Client: The target is the peptidase M1 leukotriene A4 hydrolase/aminopeptidase C-terminal domain-containing protein from Mesangiospermae, possibly just one domain of it: MQVTALDERYKLSESRDYEVKVAFLQLAIPTGCKCYFNEVEKCLKQVGRMKYLRPLYSSLAKCSSEEKMLAQRIFSEAQEFYHPIARSVAESILSKHS

The starting antibody Fv, with heavy (HC) and light (LC) chains each numbered sequentially, is: VH: QVQLVQSGAEVKKPGSSVKVSCKASGGTEGISMISWVRQAPGQGLEWMGSIISEFDVINYAQKFQGRVTITADESTSTAYMELSSLRSEDTAVYYCARLDLDYNEHWGQGTLVTVSS VL: DIQMTQSPSSVSASVGDRVTITCRASQGSRRYYNWYQQKPGKAPKLLIYAIDRLQSGVPSRFSGSGSGTDFTLTISSLQPEDFATYYCQQDLSRWTFGQGTKVEIK

The predicted pose of the binder on its target:
């Protein structure tokens, strides 16, 4: 089942439960669908918890150069609002997959 | 209650190495950063490096790159800082500090390392 | 690398005085700035993090402010236990301390 069909049926990308939304977005990123980039950016800028930041940054960093560039831009804009530990872990993820 | 207990004072000769331990107790399991900071007599604070062992994230101050090695043993809740090629200007009190995800910060009691010929 | 410059290097003051210590960062308008207090023979103690957030258990006479590259620690009414050395610090992935400001009894 394609991730877009799953999302259309269950509205996972619109969930107010961040556990659900982040789990879905983590799976959607590798499919290359740009339709979720905006929602990924919103999550990374709205939540400061490493439990959510780490899987999203890892997914983006392992993808193509476009997803890697997106992750680096989001990080540069949001990093000062993260806890120092979360920021250091995210920075390390991006550095390892650059 | 989290407590950080460091290894005892050491006297070293120039050119040797020192390894200082920092054991956390009373603390929770959980993600934390251990940082190493030294202070020479009458001088200010100097950061040496930090480790987040759960994710293998290690950062070293440029001044100490190549001379310092920071490691951790999760089974004993102990972090280590090893400084090699010691010289007299490395005489200092060496501190460890632990920061957790709730911004709780605790410091060890300090370890005096004296380098003399 | 970021450099942190504190001024003054020392302050001679009396109990009840307002004390102001400033810190200038060589780079950035980031919020990763902290203040530490250290008494002789003791480990440093975190007072303020993220420019203006008071650490739990720190008296309200301590406050932080600043923006851009200029940051200030203020002690509104100096108490006997406040005679110490104070350090500003930037705590990105790399920590940088200022050189310290000693607050001494007049």
């Amino acid at each position: 089942m394609q991730v877009t069909a799953l999302d259309e049926r269950y509205k996972l990308s619109e969930s107010r439960d961040y556990e659900v939304k982040v789990a879905f977005l983590q799976l959607a990123i590798p499919t290359g669908c740009k339709c979720y980039f905006n929602e990924v950016e919103k999550c990374l800028k709205q939540v400061g918890r490493m439990k959510y930041l780490r899987p999203l940054y890892s997914s983006l960093a392992k993808c193509s150069s476009e997803e890697k560039m997106l992750a680096q831009r989001i990080f540069s804009e949001a990093q000062e609002f993260y806890h120092p530990i979360a920021r250091s872990v995210a920075e390390s993820i991006l550095s390892k997959h650059s | 209650q989290v407590q950080l207990v460091q290894s005892g004072a050491e006297v070293k000769k120039p050119g040797s190495s020192v390894k200082v331990s920092c054991k956390a107790s009373g603390g929770t399991e959980g993600i934390s950063m251990i940082s190493w900071v030294r202070q020479a007599p009458g001088q200010g604070l100097e950061w040496m490096g930090s480790i987040i062992s759960e994710f293998d994230v290690i950062n070293y101050a440029q001044k100490f790159q190549g001379r310092v090695t920071i490691t951790a043993d999760e089974s004993t809740s102990t972090a280590y800082m090893e400084l090699s090629s010691l010289r007299s200007e490395d005489t200092a009190v060496y501190y460890c500090a632990r920061l957790d995800l709730d911004y709780n910060e605790h410091w060890g009691q300090g370890t005096l390392v004296t380098v003399s010929s | 690398d970021i450099q942190m410059t504190q001024s003054p290097s020392s302050v001679s003051a009396s109990v009840g005085d307002r004390v102001t210590i400033t810190c200038r960062a060589s780079q950035g308008s980031r919020r990763y700035y902290n203040w530490y207090q250290q008494k002789p023979g003791k480990a440093p103690k975190l007072l303020i993090y993220a420019i203006d957030r008071l650490q739990s258990g720190v008296p309200s006479r301590f406050s932080g402010s600043g923006s851009g590259t200029d940051f200030t620690l203020t002690i509104s009414s100096l108490q006997p236990e406040d005679f110490a050395t104070y350090y500003c610090q930037q705590d990105l992935s790399r920590w940088t301390f200022g050189q310290g400001t000693k607050v001494e009894i007049k």

Consultant: Nothing here comes from an assay; all structures and effects on binding are a model's predictions.

Client: The first step is HC I52T with LC S29R/R31K. What happens?

Consultant: It is predicted to bind worse, so the starting design remains the running best. HC I52 in CDR-H2 rests against target I85. In CDR-L1, LC S29 has no lasting contact and LC R31 only grazes target E80. The variant has no reliable pose, but a smaller, polar threonine may cover the hydrophobic I85 less well.

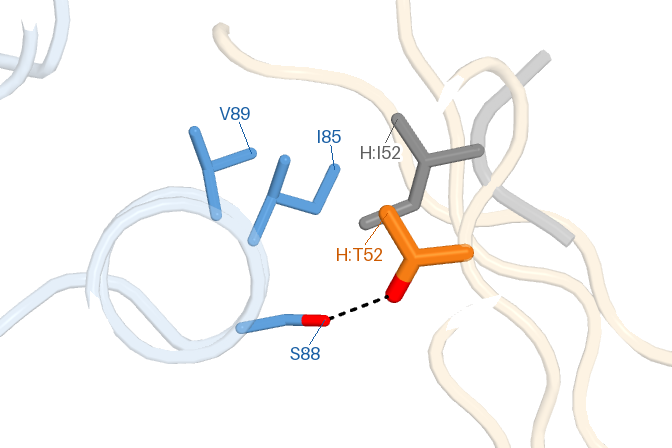
HC I52T near target I85, S88 and V89, with the old side chain gray, the new one orange and target residues blue. These views use one predicted model apiece and draw its polar contacts as dashes; the text goes by what most predictions agree on, which may be fewer bonds.

Client: What about HC F55Y with LC Y32H/S93G?

Consultant: Computed binding goes up, and this becomes the running best. HC Y55 in CDR-H2 keeps the phenylalanine's contacts with target M50, R54 and V89. LC Y32 lies against target Q79, E80 and R87, whereas the smaller histidine stays on E80 and hydrogen-bonds to the Q79 backbone. LC S93G in CDR-L3 gives up a hydrogen bond to target E91. Meanwhile, LC R30 gains a salt bridge with target E80, and LC L92 reaches target Q79. The light chain seems to fit better, though no single replacement can take the credit.

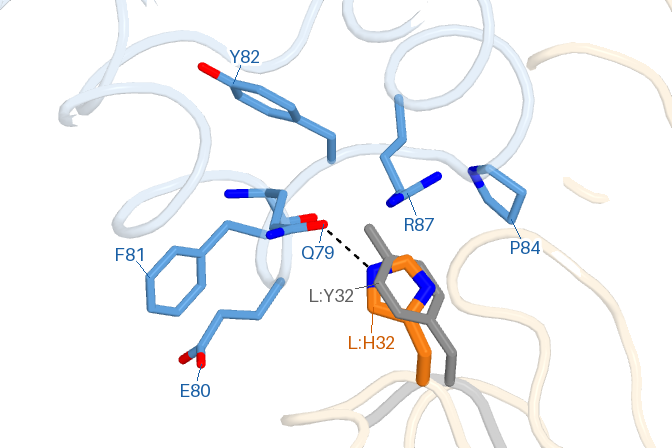
LC Y32H among target Q79, E80, F81, Y82, P84 and R87.

Client: From there, what does HC S32V/Y103W do?

Consultant: Predicted affinity is about the same, and neither replacement is kept. HC position 32 in CDR-H1 only brushes target I85 either way. In CDR-H3, tryptophan covers target H83 and P84 as tyrosine does, so the larger ring finds no new partner.

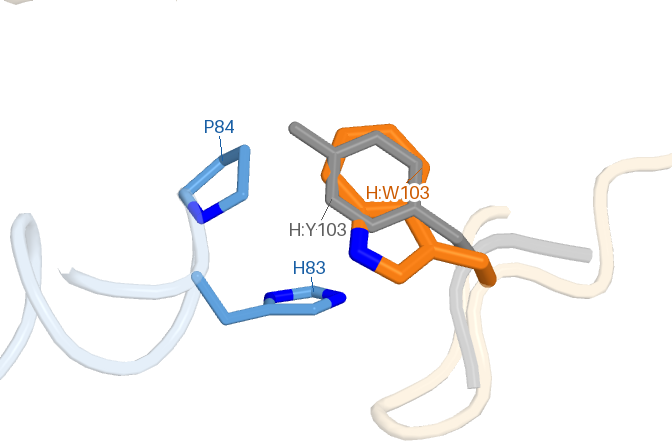
HC Y103W beside target H83 and P84.

Client: And HC Y55K/L99A with LC H32Y?

Consultant: That is computed to be strongly unfavorable. No dependable pose emerges, so the reasons are inferred. Lysine removes the ring lying on target M50 and V89 and brings a positive charge toward target R54. Alanine shortens the CDR-H3 leucine that meets target H83 and P84, and the LC reversion may cost the hydrogen bond to target Q79.

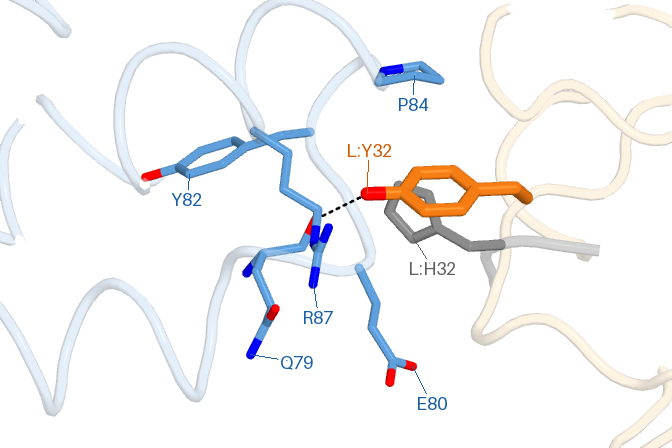
LC H32Y with target Q79, E80, Y82, P84 and R87.

Client: How does HC M33R/E105Q with LC L92R fare?

Consultant: Computed binding is essentially unchanged, so the running best stays. HC R33 in CDR-H1 contacts target I85 as methionine does, and HC position 105 in CDR-H3 has no steady partner. In CDR-L3, LC L92 lies against target Q79 and R87; arginine hydrogen-bonds to Q79 and, through its backbone, to R87. However, it puts like charge near R87, and LC R30 loses its salt bridge, so gains and losses may cancel.

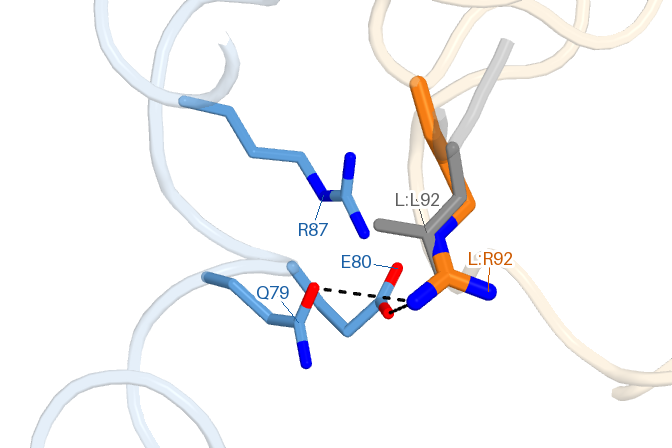
LC L92R near target Q79, E80 and R87.

Client: What comes of LC R30G/R31K/L92Y?

Consultant: It is predicted to bind about equally well and is not carried forward. LC G30 loses the salt bridge to target E80, and LC K31 remains marginal. LC Y92 keeps the leucine's contacts and adds a hydrogen bond to target Q79, while LC D91 reaches target P84. These gains plausibly offset the missing charge pair.

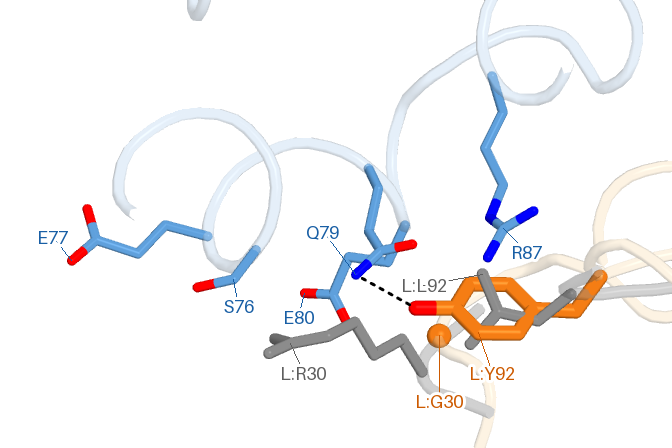
LC R30G/L92Y with target S76, E77, Q79, E80 and R87.

Client: Next is HC V57L/Y103F with LC L92V.

Consultant: Predicted affinity is much lower. HC L57 in CDR-H2 still meets target S88, V89 and S92, and HC F103 still covers target H83 and P84. The shorter LC V92 holds target R87 but loses Q79. Such modest contact changes do not explain so large a drop.

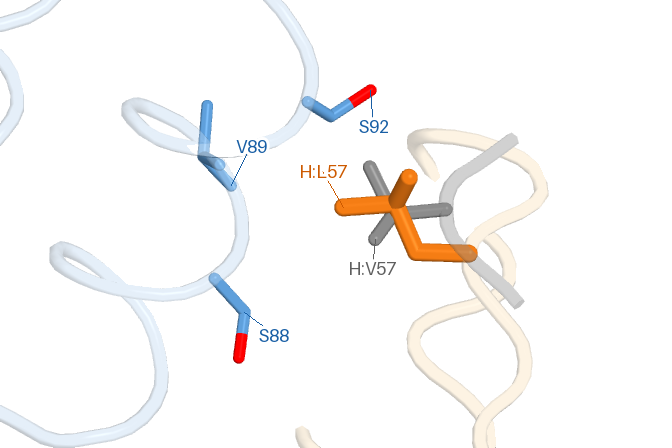
HC V57L against target S88, V89 and S92.

Client: What about HC Y55F/L101S with LC L92P?

Consultant: This is expected to be a far weaker binder, and it cannot be placed with confidence. HC L101 in CDR-H3 spans target M50 and I85, a hydrophobic surface that serine would cover poorly. Proline may distort CDR-L3 near target Q79 and R87, and HC position 55 loses its hydroxyl. Any of these could contribute.

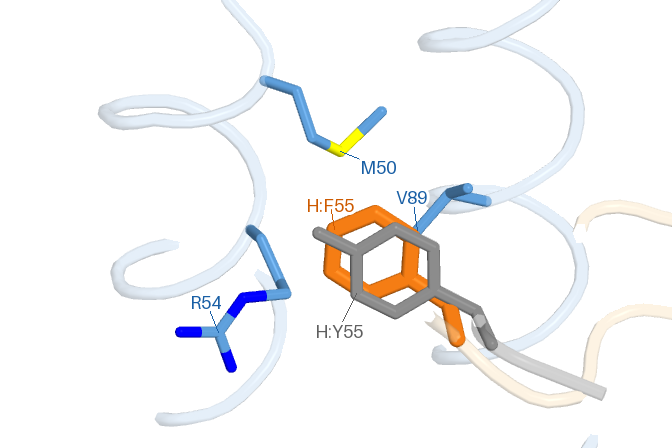
HC Y55F beside target M50, R54 and V89.

Client: And HC I31F/Y103L?

Consultant: Computed binding goes down sharply, leaving no trustworthy pose. HC I31 in CDR-H1 sits on target M50, where phenylalanine may be too bulky. Leucine at HC position 103 lacks the flat ring that tyrosine and tryptophan offer target H83 and P84.

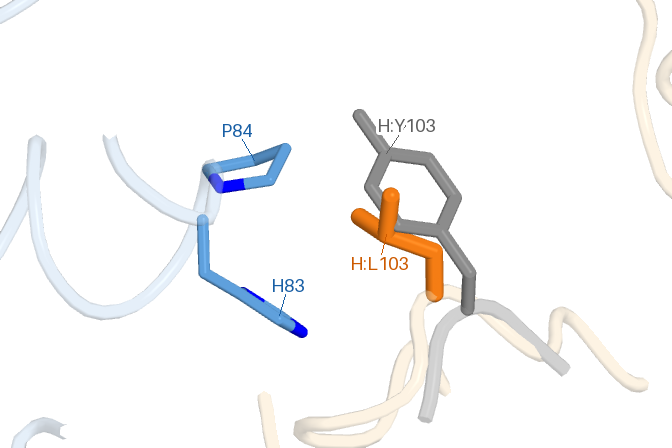
HC Y103L near target H83 and P84.

Client: What does HC I31P/M33E with LC G93T give?

Consultant: It is predicted to bind worse. HC P31 still touches target M50, HC E33 still touches target I85, and LC T93 only skims target R87. HC L101 and LC L92 gain backbone hydrogen bonds to target H83 and R87 respectively, while L92 leaves target Q79. The contacts give no clear cause, though a carboxylate beside hydrophobic I85 may be costly.

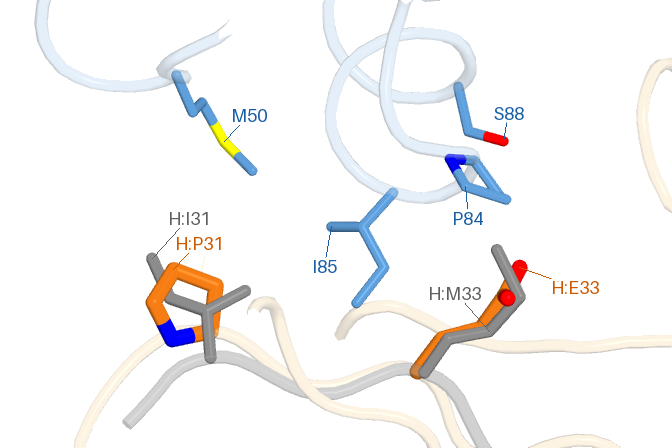
HC I31P/M33E with target M50, P84, I85 and S88.

Client: How about HC I31L/D100S with LC R30E?

Consultant: The combination is computed to be highly unfavorable, with no convincing placement. LC R30E turns the salt-bridge partner of target E80 into a like charge, plausibly harsher than the earlier glycine. HC D100 in CDR-H3 bonds to target H83 through its backbone, so serine might act through loop shape. HC L31 could also fit target M50 differently.

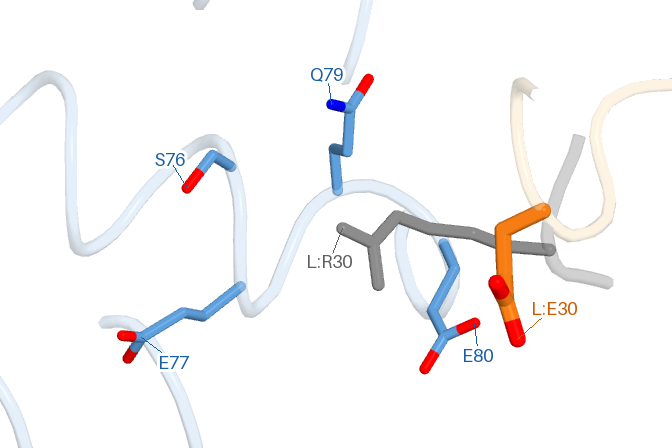
LC R30E near target S76, E77, Q79 and E80.

Client: What happens with HC Y55F and LC L92R together?

Consultant: Predicted affinity is far lower, and the pose is uncertain. LC L92R is tolerated in an earlier combination, which casts suspicion on losing the HC Y55 hydroxyl near target M50, R54 and V89. Yet phenylalanine makes those contacts in the starting design, so context probably matters, including repulsion between LC R92 and target R87.

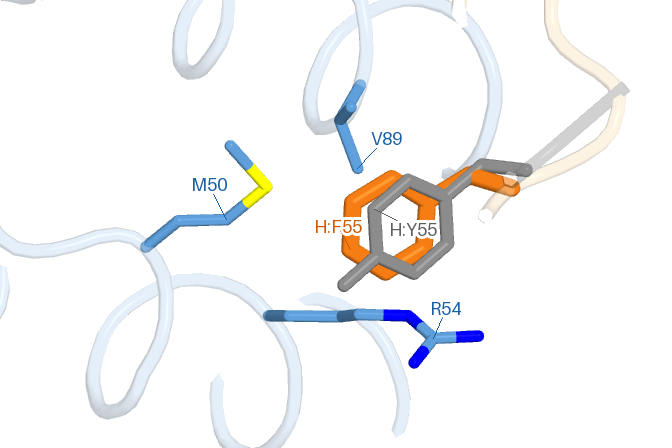
HC Y55F with target M50, R54 and V89.

Client: And HC L99D with LC G93Y?

Consultant: Computed binding goes down. HC D99 leaves target H83 and P84 and merely grazes I85. HC Y103 also loses target P84, and LC H32 loses its hydrogen bond to target Q79. New contacts, including LC Y93 against target R87, apparently do not compensate. A short, charged side chain seems a poor substitute for leucine here.

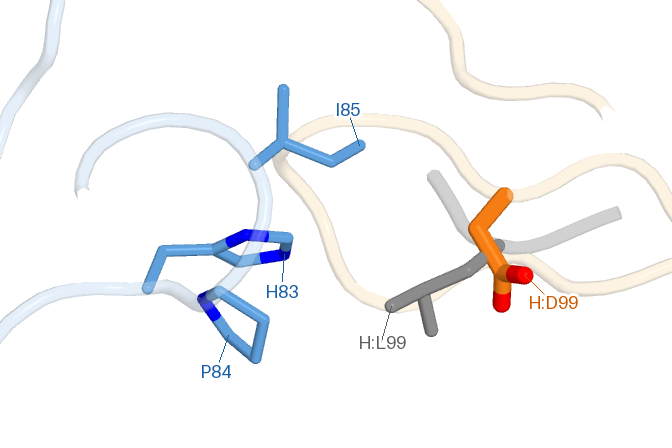
HC L99D beside target H83, P84 and I85.

Client: What about HC I52N/L99K with LC R30K?

Consultant: It is expected to be a much weaker binder. Without a credible pose, I can only infer that asparagine and lysine are too polar to replace the hydrophobic cover over target H83, P84 and I85. LC K30 keeps its charge but may reach target E80 less well.

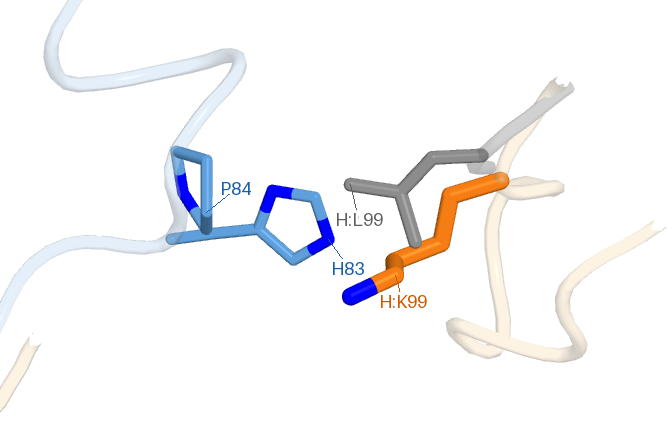
HC L99K laid onto the earlier design's pose, near target H83 and P84.

Client: How does HC M33F/L99R do?

Consultant: It is predicted to bind far worse, with no well-defined pose. A rigid phenylalanine may crowd target I85, and arginine brings charge to the leucine's place by target H83 and P84. Every step replacing HC L99 so far loses ground, though always alongside other replacements.

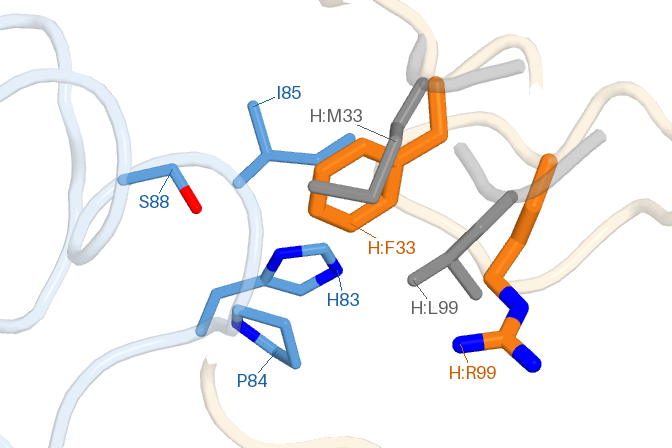
HC M33F/L99R with target H83, P84, I85 and S88.

Client: What is the result of HC E29P/Y103W/N104R?

Consultant: Predicted affinity is higher, making this the running best. HC W103 keeps the contacts with target H83 and P84. HC positions 29 in CDR-H1 and 104 in CDR-H3 have no stable target contact before or after. Since Y103W also appears in a neutral step, loop shape or overall charge may matter, but the contacts do not explain the gain.

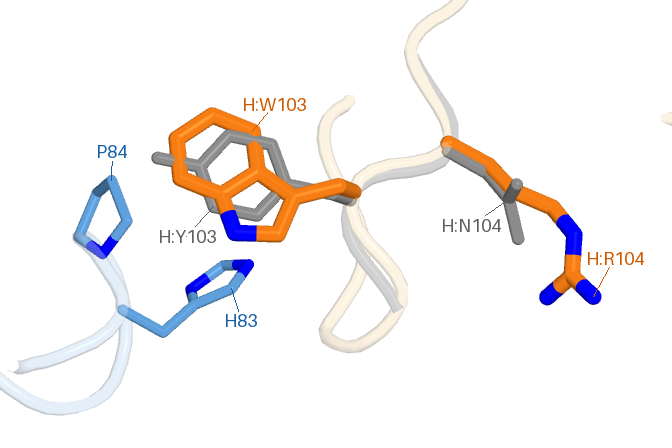
HC Y103W/N104R near target H83 and P84.

Client: And HC S32V/M33R on that background?

Consultant: The pair is computed to be favorable and joins the running best. HC V32 still only brushes target I85, and HC R33 lies against it, presumably using its hydrocarbon stem. HC L99 now reaches I85 too. LC L92 gains a backbone hydrogen bond to target R87 but leaves Q79, and LC H32 loses a hydrogen bond to the target E80 backbone. Each replacement appears earlier in a neutral step, so the benefit may depend on their pairing or the new background.

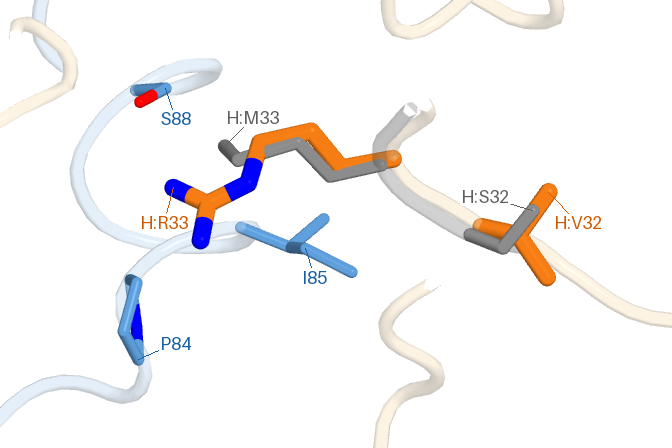
HC S32V/M33R beside target P84, I85 and S88.

Client: What about HC R33N with LC R31L?

Consultant: Computed binding goes down steeply, so the running best stands. HC N33 still contacts target I85. LC L31 keeps the arginine's contact with target F81 and adds a backbone hydrogen bond with E80, while LC H32 bonds to the target Y82 backbone. But HC L99 loses target I85 and LC R30 loses its salt bridge, which may outweigh the additions.

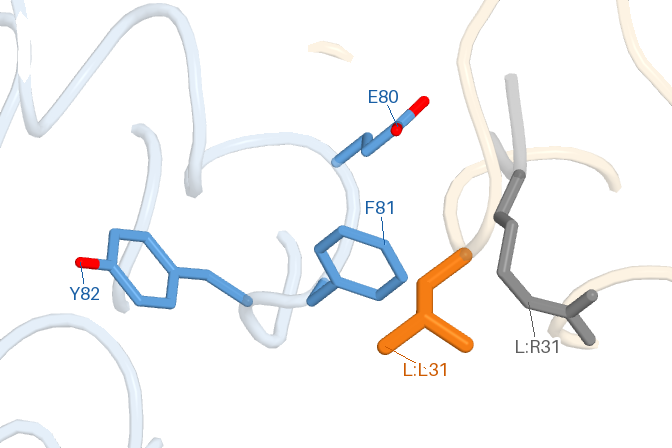
LC R31L near target E80, F81 and Y82.

Client: Which design comes out best overall?

Consultant: The one carrying HC E29P/S32V/M33R/F55Y/Y103W/N104R and LC Y32H/S93G. It is predicted to bind far better than the start, with moderate confidence in its modelled interface. Its sequence is: VH: QVQLVQSGAEVKKPGSSVKVSCKASGGTPGIVRISWVRQAPGQGLEWMGSIISEYDVINYAQKFQGRVTITADESTSTAYMELSSLRSEDTAVYYCARLDLDWREHWGQGTLVTVSS VL: DIQMTQSPSSVSASVGDRVTITCRASQGSRRHYNWYQQKPGKAPKLLIYAIDRLQSGVPSRFSGSGSGTDFTLTISSLQPEDFATYYCQQDLGRWTFGQGTKVEIK

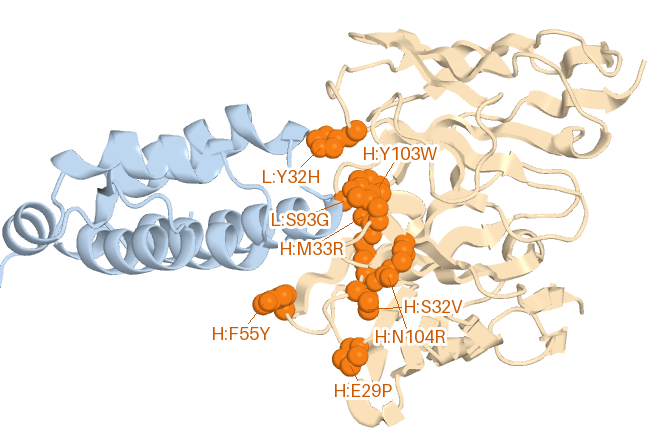
The final complex, with the target pale blue, the binder pale orange and side chains that differ from the start as orange spheres.

Client: So what does this target want from a binder?

Consultant: The predictions favor hydrophobic cover over target M50, H83, P84 and I85. That comes from aliphatic HC I31, I52, L99 and L101 and an aromatic ring at HC position 103, with the HC D100 backbone bonding to target H83. They also favor tyrosine at HC position 55 against target M50, R54 and V89, with HC V57 alongside, and a long, flexible side chain such as arginine at HC position 33.

On the polar side, they favor LC R30 facing target E80, LC H32 bonding to the target Q79 backbone, and LC L92 against target R87, with glycine beside it.

They argue against small or charged residues at HC position 99, polar ones at HC positions 52 and 101, and negative charge facing target E80. These preferences are inferred from combined replacements, so each depends on context. Even conservative swaps can accompany large predicted losses, and extra hydrogen bonds do not ensure better computed binding.